# Nanobody edits against an NADH:ubiquinone oxidoreductase 30kDa subunit domain

The surface covered by this nanobody combined a helical face with neighbouring strands and loops, where glutamates lay among valines and aromatic side chains. It belonged to an NADH:ubiquinone oxidoreductase 30kDa subunit domain-containing protein from Eubacteriales.

Target sequence: MEKMNDYLFKIEKVELLSVIMEKKNALWRLVQICCAMVNDQYEITYSFANGYEFENFRLIVDKDEEVPSISRVYNAAIFYENEMHELFGLNVSEIKTNLKDRLYRIDAQTPFKKEANE

Starting nanobody sequence: QVQLVESGGALVQPGGSLRLSCAASGFTSSISFMRWYRQAPGKEREWVAGIDLLLDLKSYEDSVEGRFTISRDDARNTVYLQMNSLKPEDTAVYYCAASRFDSRRRFLPYWGQGTQVTVSS

Predicted starting complex, target first:
């Protein structure tokens, strides 16, 4: 069994949607979203599981920074996102794009694969 | 063998420009994210800029926004960091990092060896 630190990855806000869509496409379950105030910043941790595999993705954001909602991909996330807003005042913005088309394209798109084979 | 190779680090005067390159090779599946980090002597490594290659979304740390531009060249499997209006506080070793998902969609991070950027008069 790996240490918990071996399953924690720091990501940037711009990467969140792609991580979430990849997990959803492989049927990973959203376990929880946790928020904590550390050093005057919010640490937001998204936890996923698939069988014995467990991965955590952490954002670190400033107090006034907006964070994209993932509830259109994982419906249960809306409860955690509302809790973060209520408890910490976190700004969670709605995703306005067609996620169905993006999920399909992400599964089919391999941007570096062709160049790697050259 | 999976490799990320940074290049383009140099000594430059304040106000100058540099372009860093990060060339990726040996990857068996597509890279999802490319990032630039930097580490100044005696400081922790900090994120500078990133690109989500699946969604073509770019992001920058506040102190470099407007001065640094990340871009991609898919034909060369390369990501660039154009650094303009360089300041002495930009002096650091710059690291390229990449992330991909395996067939089970596990997150796999990779790091380059770094390239030195020195900004001094």
């Amino acid at each position: 069994m790996e240490k918990m630190n071996d399953y924690l990855f720091k990501i940037e806000k711009v990467e969140l949607l792609s991580v979430i869509m990849e997990k959803k496409n492989a049927l990973w379950r959203l376990v929880q979203i946790c928020c904590a105030m550390v050093n005057d910043q919010y640490e937001i941790t998204y936890s996923f599981a698939n069988g014995y595999e467990f991965e955590n993705f952490r954002l670190i954001v400033d107090k006034d920074e907006e964070v994209p909602s993932i509830s259109r991909v994982y419906n249960a996330a809306i409860f955690y996102e509302n809790e973060m807003h209520e408890l910490f005042g976190l700004n969670v913005s709605e995703i306005k794009t067609n996620l169905k088309d993006r999920l399909y394209r992400i599964d089919a798109q391999t941007p570096f694969k062709k160049e790697a084979n050259e | 063998q999976v490799q990320l190779v940074e290049s383009g680090g140099a000594l430059v005067q304040p106000g100058g420009s540099l372009r860093l390159s990060c060339a990726a090779s040996g990857f068996t599946s597509s890279i999802s994210f490319m990032r630039w980090y930097r580490q100044a002597p005696g400081k922790e490594r900090e994120w500078v800029a990133g690109i989500d290659l699946l969604l073509d979304l770019k992001s920058y740390e506040d102190s470099v926004e407007g001065r640094f531009t990340i871009s991609r060249d898919d034909a060369r499997n390369t990501v660039y960091l154009q650094m303009n209006s360089l300041k002495p506080e930009d002096t650091a070793v710059y690291y390229c990092a990449a992330s991909r998902f395996d067939s089970r969609r596990r997150f796999l991070p990779y790091w380059g060896q770094g390239t030195q950027v020195t900004v001094s008069s």

All structures and effects on binding were computed rather than measured. Residues were numbered sequentially along each chain, without an antibody numbering scheme. Each candidate was made from the best design so far, called the baseline, and compared with it.

## Candidate 1: R35N and F101Y

For the R35N and F101Y variant, the predicted strength of binding shrank sharply. In the baseline, Arg35 in CDR1 formed a salt bridge with target Glu15, and Phe101 in CDR3 rested against target Val19 and Glu22. Asparagine was shorter and uncharged, while tyrosine added a hydroxyl to a packed ring. Either edit could have disturbed the hold on the helix, but the variant could not be placed reliably, and neither was kept.

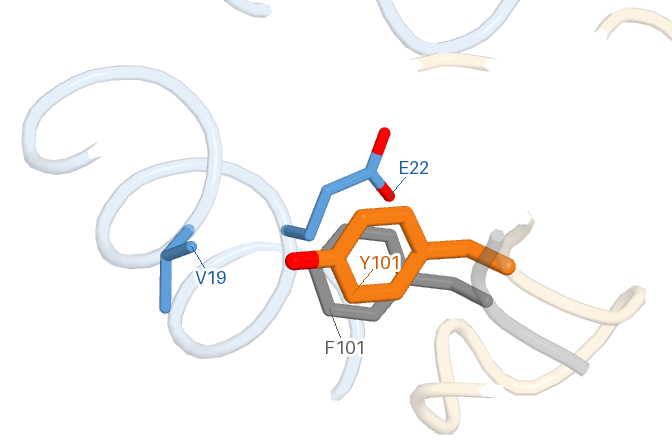
F101Y laid onto the earlier pose near target Val19 and Glu22, with the old side chain gray, the new one orange and target residues blue. These views use one predicted model apiece and draw its polar contacts as dashes; the text counts only contacts that most of the models share.

## Candidate 2: D52N

Judged against the baseline, D52N conferred greatly diminished predicted binding. Asp52 in CDR2 had made a hydrogen bond to target Ser18. Asparagine could in principle have done the same, so that contact did not explain why the variant lacked a dependable binding position. The baseline stood.

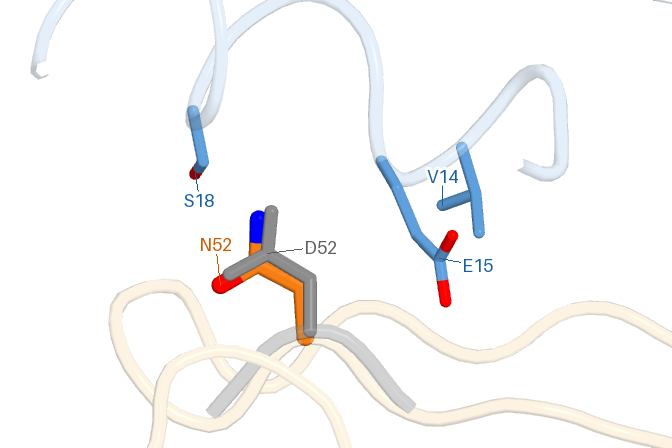
D52N laid onto the earlier pose, with target Val14, Glu15 and Ser18.

## Candidate 3: F33N, F107I and P109I

The F33N, F107I and P109I variant was predicted to bind far worse and was dropped. Phe33 in CDR1 had covered target Glu15, Ser18 and Val19. In CDR3, Phe107 had met target Phe9 and Phe57, with Pro109 also touching Phe9. No clear binding arrangement remained. Removing both aromatic rings probably cost packing on helix and strands alike, although the effects could not be separated.

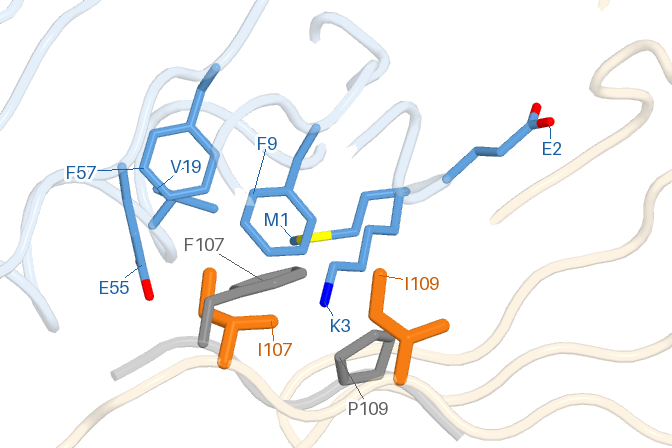
F107I and P109I, with target residues including Phe9, Glu55 and Phe57.

## Candidate 4: D52T, F101H and R105M

D52T in CDR2, with F101H and R105M in CDR3, greatly weakened predicted binding. Binder Arg105 had paired with target Glu22, a salt bridge that methionine could not make. Histidine offered a more polar ring to target Val19, and threonine changed the partner of target Ser18. With the variant's placement uncertain, none could be singled out, and all were discarded.

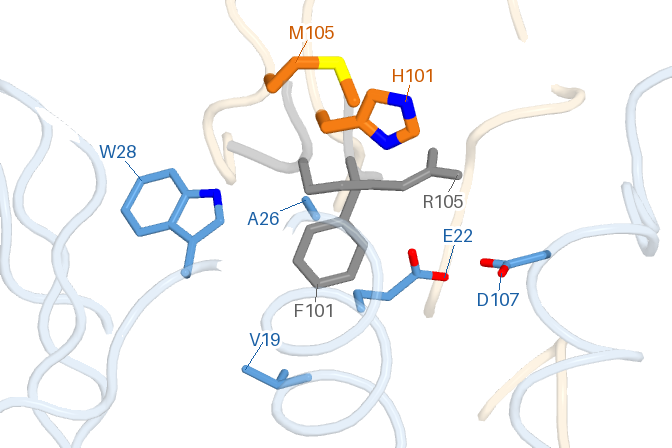
R105M and F101H laid onto the earlier pose near target Val19, Glu22, Ala26 and Trp28.

## Candidate 5: L53I, L57D and R106K

For the L53I, L57D and R106K variant, the predicted strength of binding grew. In CDR2, Leu53 had touched target Phe112 and Leu57 had touched target Val14, whereas their replacements made no lasting contact. Lys106 in CDR3 preserved arginine's packing against target Trp28 and its salt bridge with Glu53, and also reached Glu55.

The nanobody shifted, and its framework Tyr37 gained a hydrogen bond to target Glu12. The benefit may have come from this new seating, but no single edit could be credited. All three entered the baseline.

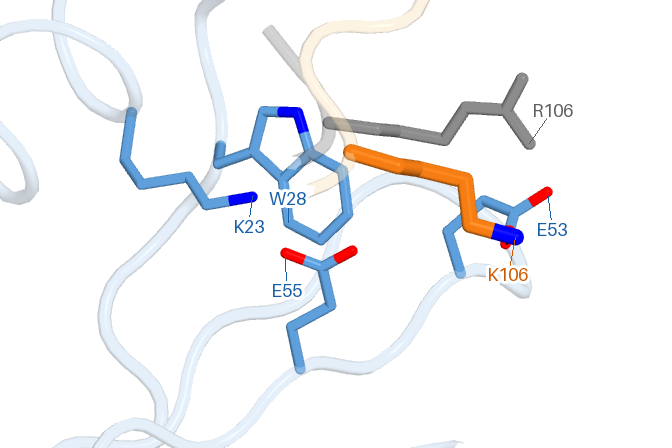
R106K, with target Lys23, Trp28, Glu53 and Glu55.

## Candidate 6: S29L, S103T and P109I

Relative to the baseline, S29L, S103T and P109I conferred much poorer computed binding and were set aside. Neither Ser29 in CDR1 nor Ser103 in CDR3 had steadily engaged the target, but Pro109 had lain against target Lys3 and Phe9. The variant had no well-defined position. Proline's rigid ring may have shaped CDR3, although both candidates containing P109I carried other edits too.

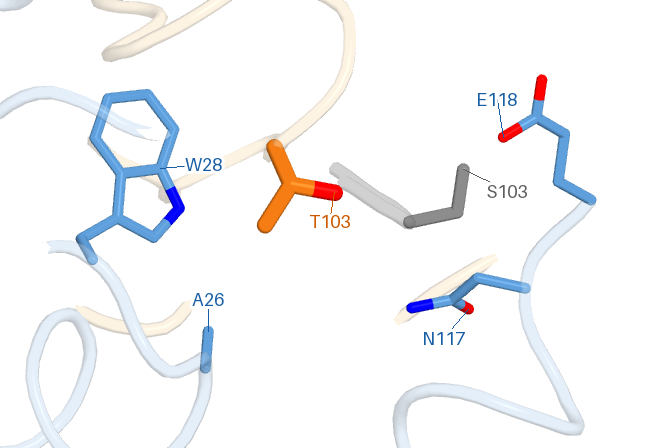
S103T laid onto the earlier pose, with target Ala26, Trp28, Asn117 and Glu118.

## Candidate 7: S32K

The S32K variant bound the target worse in the prediction. Ser32 in CDR1 had no regular partner, while lysine formed a salt bridge with target Glu22, so the contacts alone did not explain the loss. Binder Arg105 already paired with that glutamate, and a second positive charge may have cost more in repulsion and lost hydration than it returned. Serine was retained.

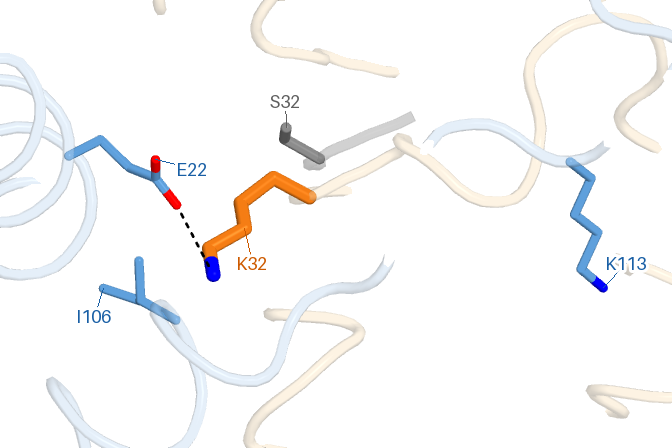
S32K, with target Glu22, Ile106 and Lys113.

## Candidate 8: D52N and K106R

D52N in CDR2 and K106R in CDR3 together strengthened predicted binding, and both were carried forward. Asn52 kept the hydrogen bond to target Ser18. The restored Arg106 held target Trp28 and Glu53, including the salt bridge, but gave up Glu55, and the nanobody shifted again.

This design differed from candidate 2 only by L53I and L57D. Asparagine at position 52 had thus fared very badly beside the two leucines yet was accommodated beside their replacements. One possible reason was that Asp57 had made a second negative charge in CDR2 unnecessary.

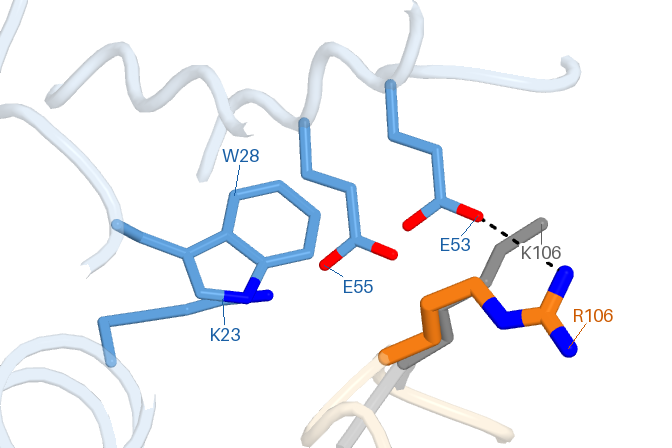
K106R, with target Lys23, Trp28, Glu53 and Glu55.

## Candidate 9: T28F and L54E

For the T28F and L54E variant, modelled binding strength fell steeply, and the baseline stayed. Thr28 in CDR1 had no stable contact. Leu54 in CDR2, originally against target Ile106 and Pro111, by now leaned on target Glu22. A glutamate there plausibly set like charges together, but no trustworthy complex emerged, and the bulky Phe28 could also have contributed.

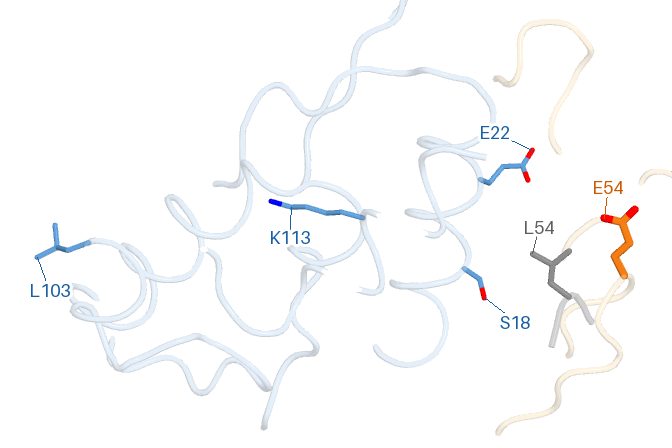
L54E, with target Ser18, Glu22, Leu103 and Lys113.

## Candidate 10: I53M, L54D and F101Y

Judged against the baseline, I53M, L54D and F101Y conferred severely reduced predicted binding and were rejected. Binder Ile53 had no consistent partner, whereas Leu54 and Phe101 both bordered target Glu22. The variant's orientation was unresolved. An acid at position 54 and a tyrosine at 101 had each accompanied an earlier large loss, leaving both under suspicion.

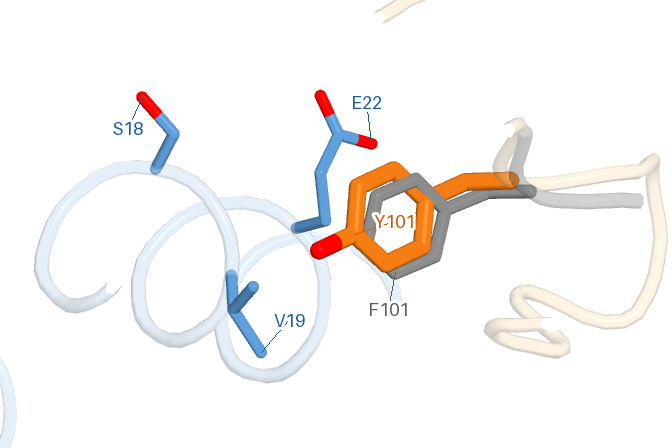
F101Y laid onto the earlier pose, with target Ser18, Val19 and Glu22.

## Candidate 11: D56V

The D56V variant was expected to bind the target far worse. Asp56 in CDR2 had made no persistent contact and the variant could not be positioned with confidence, so the contacts offered no explanation. Aspartate may have supported a loop shape that branched, nonpolar valine could not. It stayed in the baseline.

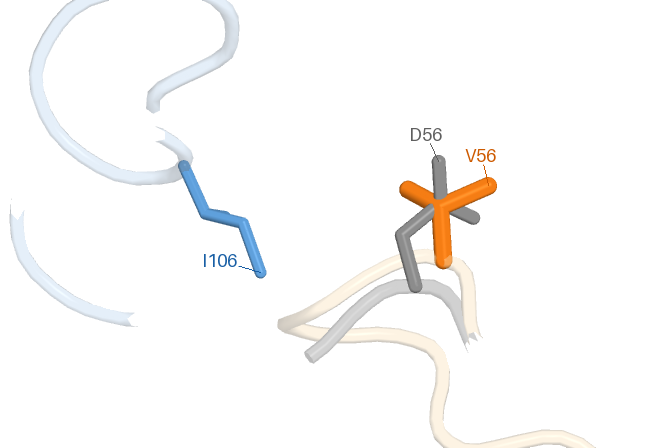
D56V laid onto the earlier pose, with target Ile106.

## Candidate 12: F33P, L54D and D102G

Spread across the three CDRs, F33P, L54D and D102G drastically weakened modelled binding and were not adopted. Proline removed the aromatic cover over target Glu15, Ser18 and Val19, while Asp54 again risked repelling target Glu22. Binder Asp102 had no steady partner, although glycine might have loosened its loop. Any of these could have accounted for the absence of a settled complex.

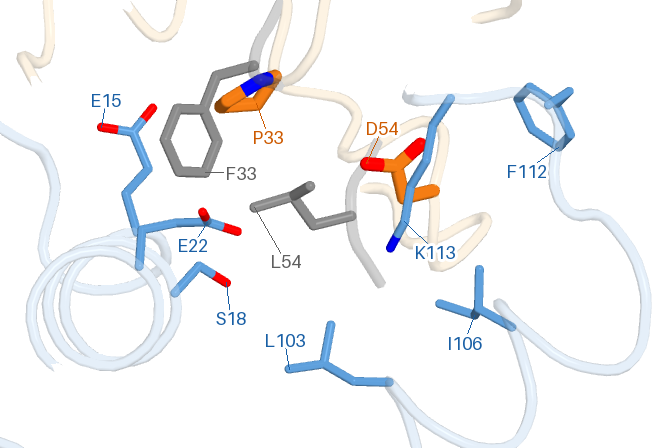
F33P and L54D laid onto the earlier pose, with target residues including Glu15, Ser18 and Glu22.

## Candidate 13: S29G and F101W

For the S29G and F101W variant, the computed strength of binding shrank greatly, and both edits were dropped. Binder Ser29 had no firm contact, while Phe101 had fitted against target Val19 and Glu22. Tryptophan may have been too large there, though no reliable placement was available to show it. Tyrosine, histidine and tryptophan had now all accompanied large losses, suggesting a preference for phenylalanine, but none had been tried alone.

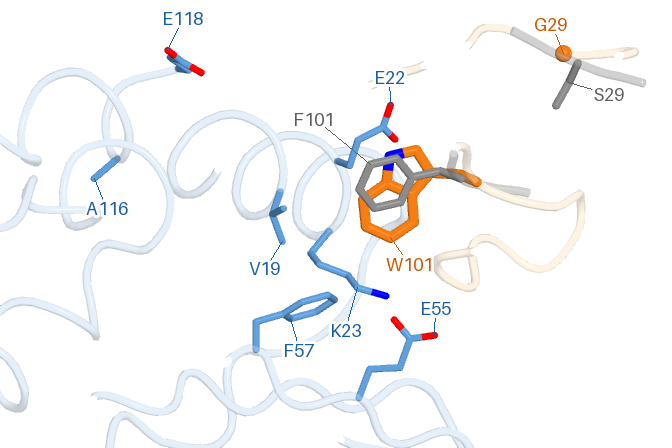
F101W and S29G, with target residues including Val19, Glu22, Lys23 and Phe57.

## Candidate 14: R105G

Compared with the baseline, R105G conferred improved predicted binding and was kept. Arg105 in CDR3 had formed a salt bridge with target Glu22, touched Ala26 and made a backbone hydrogen bond to Lys23. Glycine retained only the backbone bond. The nanobody shifted, and its Tyr37 lost the hydrogen bond to target Glu12.

These lost contacts could not account for the gain. Glycine may have let the loop adopt a less strained shape, and an exposed salt bridge may have been worth little in competition with water. The result also suggested that losing this bridge was not the main problem in candidate 4.

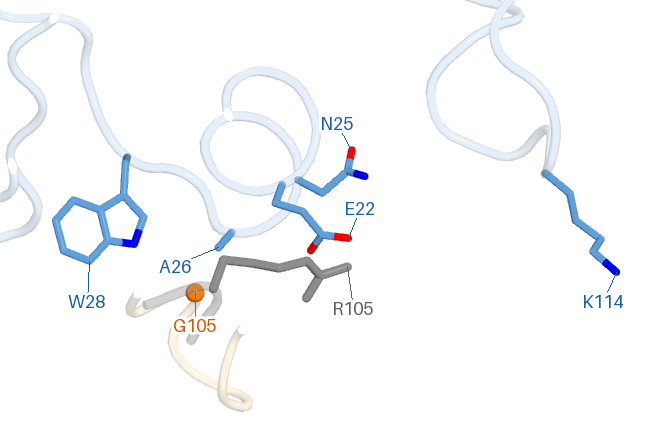
R105G, with target Glu22, Asn25, Ala26, Trp28 and Lys114.

## Candidate 15: R35N

The R35N variant was predicted to bind far worse, so arginine remained. Binder Arg35 had packed against target Glu15 and paired with its charge, and without it no convincing complex formed. Unlike candidate 1, this comparison isolated the edit. The short, neutral amide probably lacked both the reach and the charge needed at this acidic site.

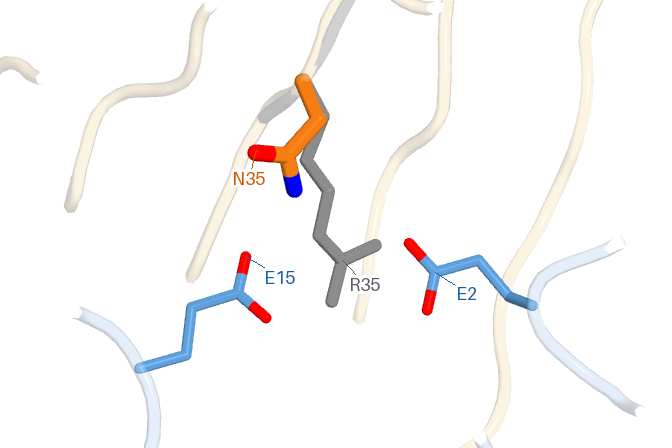
R35N laid onto the earlier pose, with target Glu2 and Glu15.

## Candidate 16: S99I

The CDR3 edit S99I strengthened predicted binding and joined the baseline. Neither serine nor isoleucine contacted the target steadily. Elsewhere, binder Phe107 gained packing against target Ile11, and binder Arg35 gained a hydrogen bond to the backbone of target Lys10, losing its packing against Glu15 but keeping the salt bridge. Isoleucine probably acted indirectly, filling space within the nanobody and adjusting the side chains that met the target.

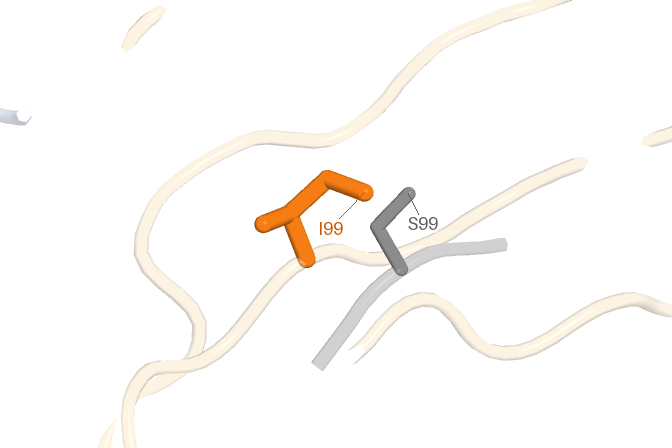
S99I, with no target residue close enough to be drawn.

## The resulting design and the target's preferences

Candidate 16 was the best design overall. It carried D52N, L53I, L57D, S99I and R105G, had a confidently modelled interface, and was predicted to bind far better than the start.

Final nanobody sequence: QVQLVESGGALVQPGGSLRLSCAASGFTSSISFMRWYRQAPGKEREWVAGINILLDDKSYEDSVEGRFTISRDDARNTVYLQMNSLKPEDTAVYYCAAIRFDSRGRFLPYWGQGTQVTVSS

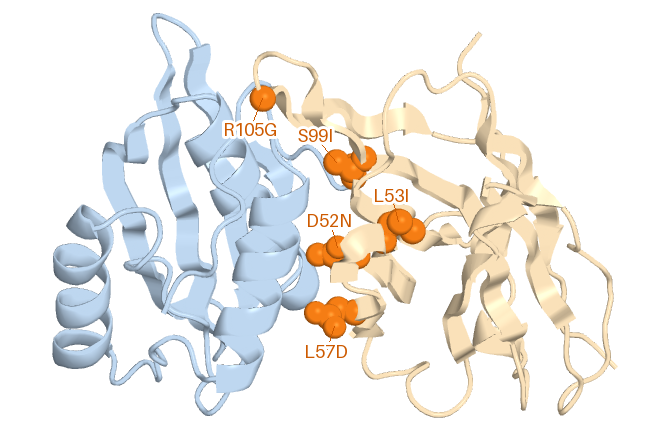
The whole final complex, with the target pale blue, the binder pale orange and side chains that differ from the start as orange spheres.

Along the target's helix, the predictions favored a long, positive side chain at binder position 35 to pair with Glu15, and phenylalanines at 33 and 101 to cover the surface around Val19. Binder Asn52 supplied hydrogen bonds to target Ser18 and the backbone of Val14, and was favored only alongside Ile53 and Asp57. Binder Asp57 and Ser59 finally lay against target Val14, with framework Trp47 against target Glu12.

Toward the strands, the favored binder set aromatic Phe107 against target Phe9, Ile11 and Phe57, and long, positive Arg104 and Arg106 beside target Trp28 and Glu53. Backbone hydrogen bonds tied CDR3 to target Lys23, Trp28 and Glu55. Within that loop, glycine at 105 and isoleucine at 99 each helped as single edits.

The predictions argued most directly against asparagine in place of binder Arg35, valine in place of Asp56, and lysine at position 32. Combined edits also cautioned against an acid at binder position 54 and against replacing Phe33, Phe101, Phe107 or Pro109. Despite the target's many glutamates, positive charge was favored only in particular places: opposite Glu15, but not opposite Glu22.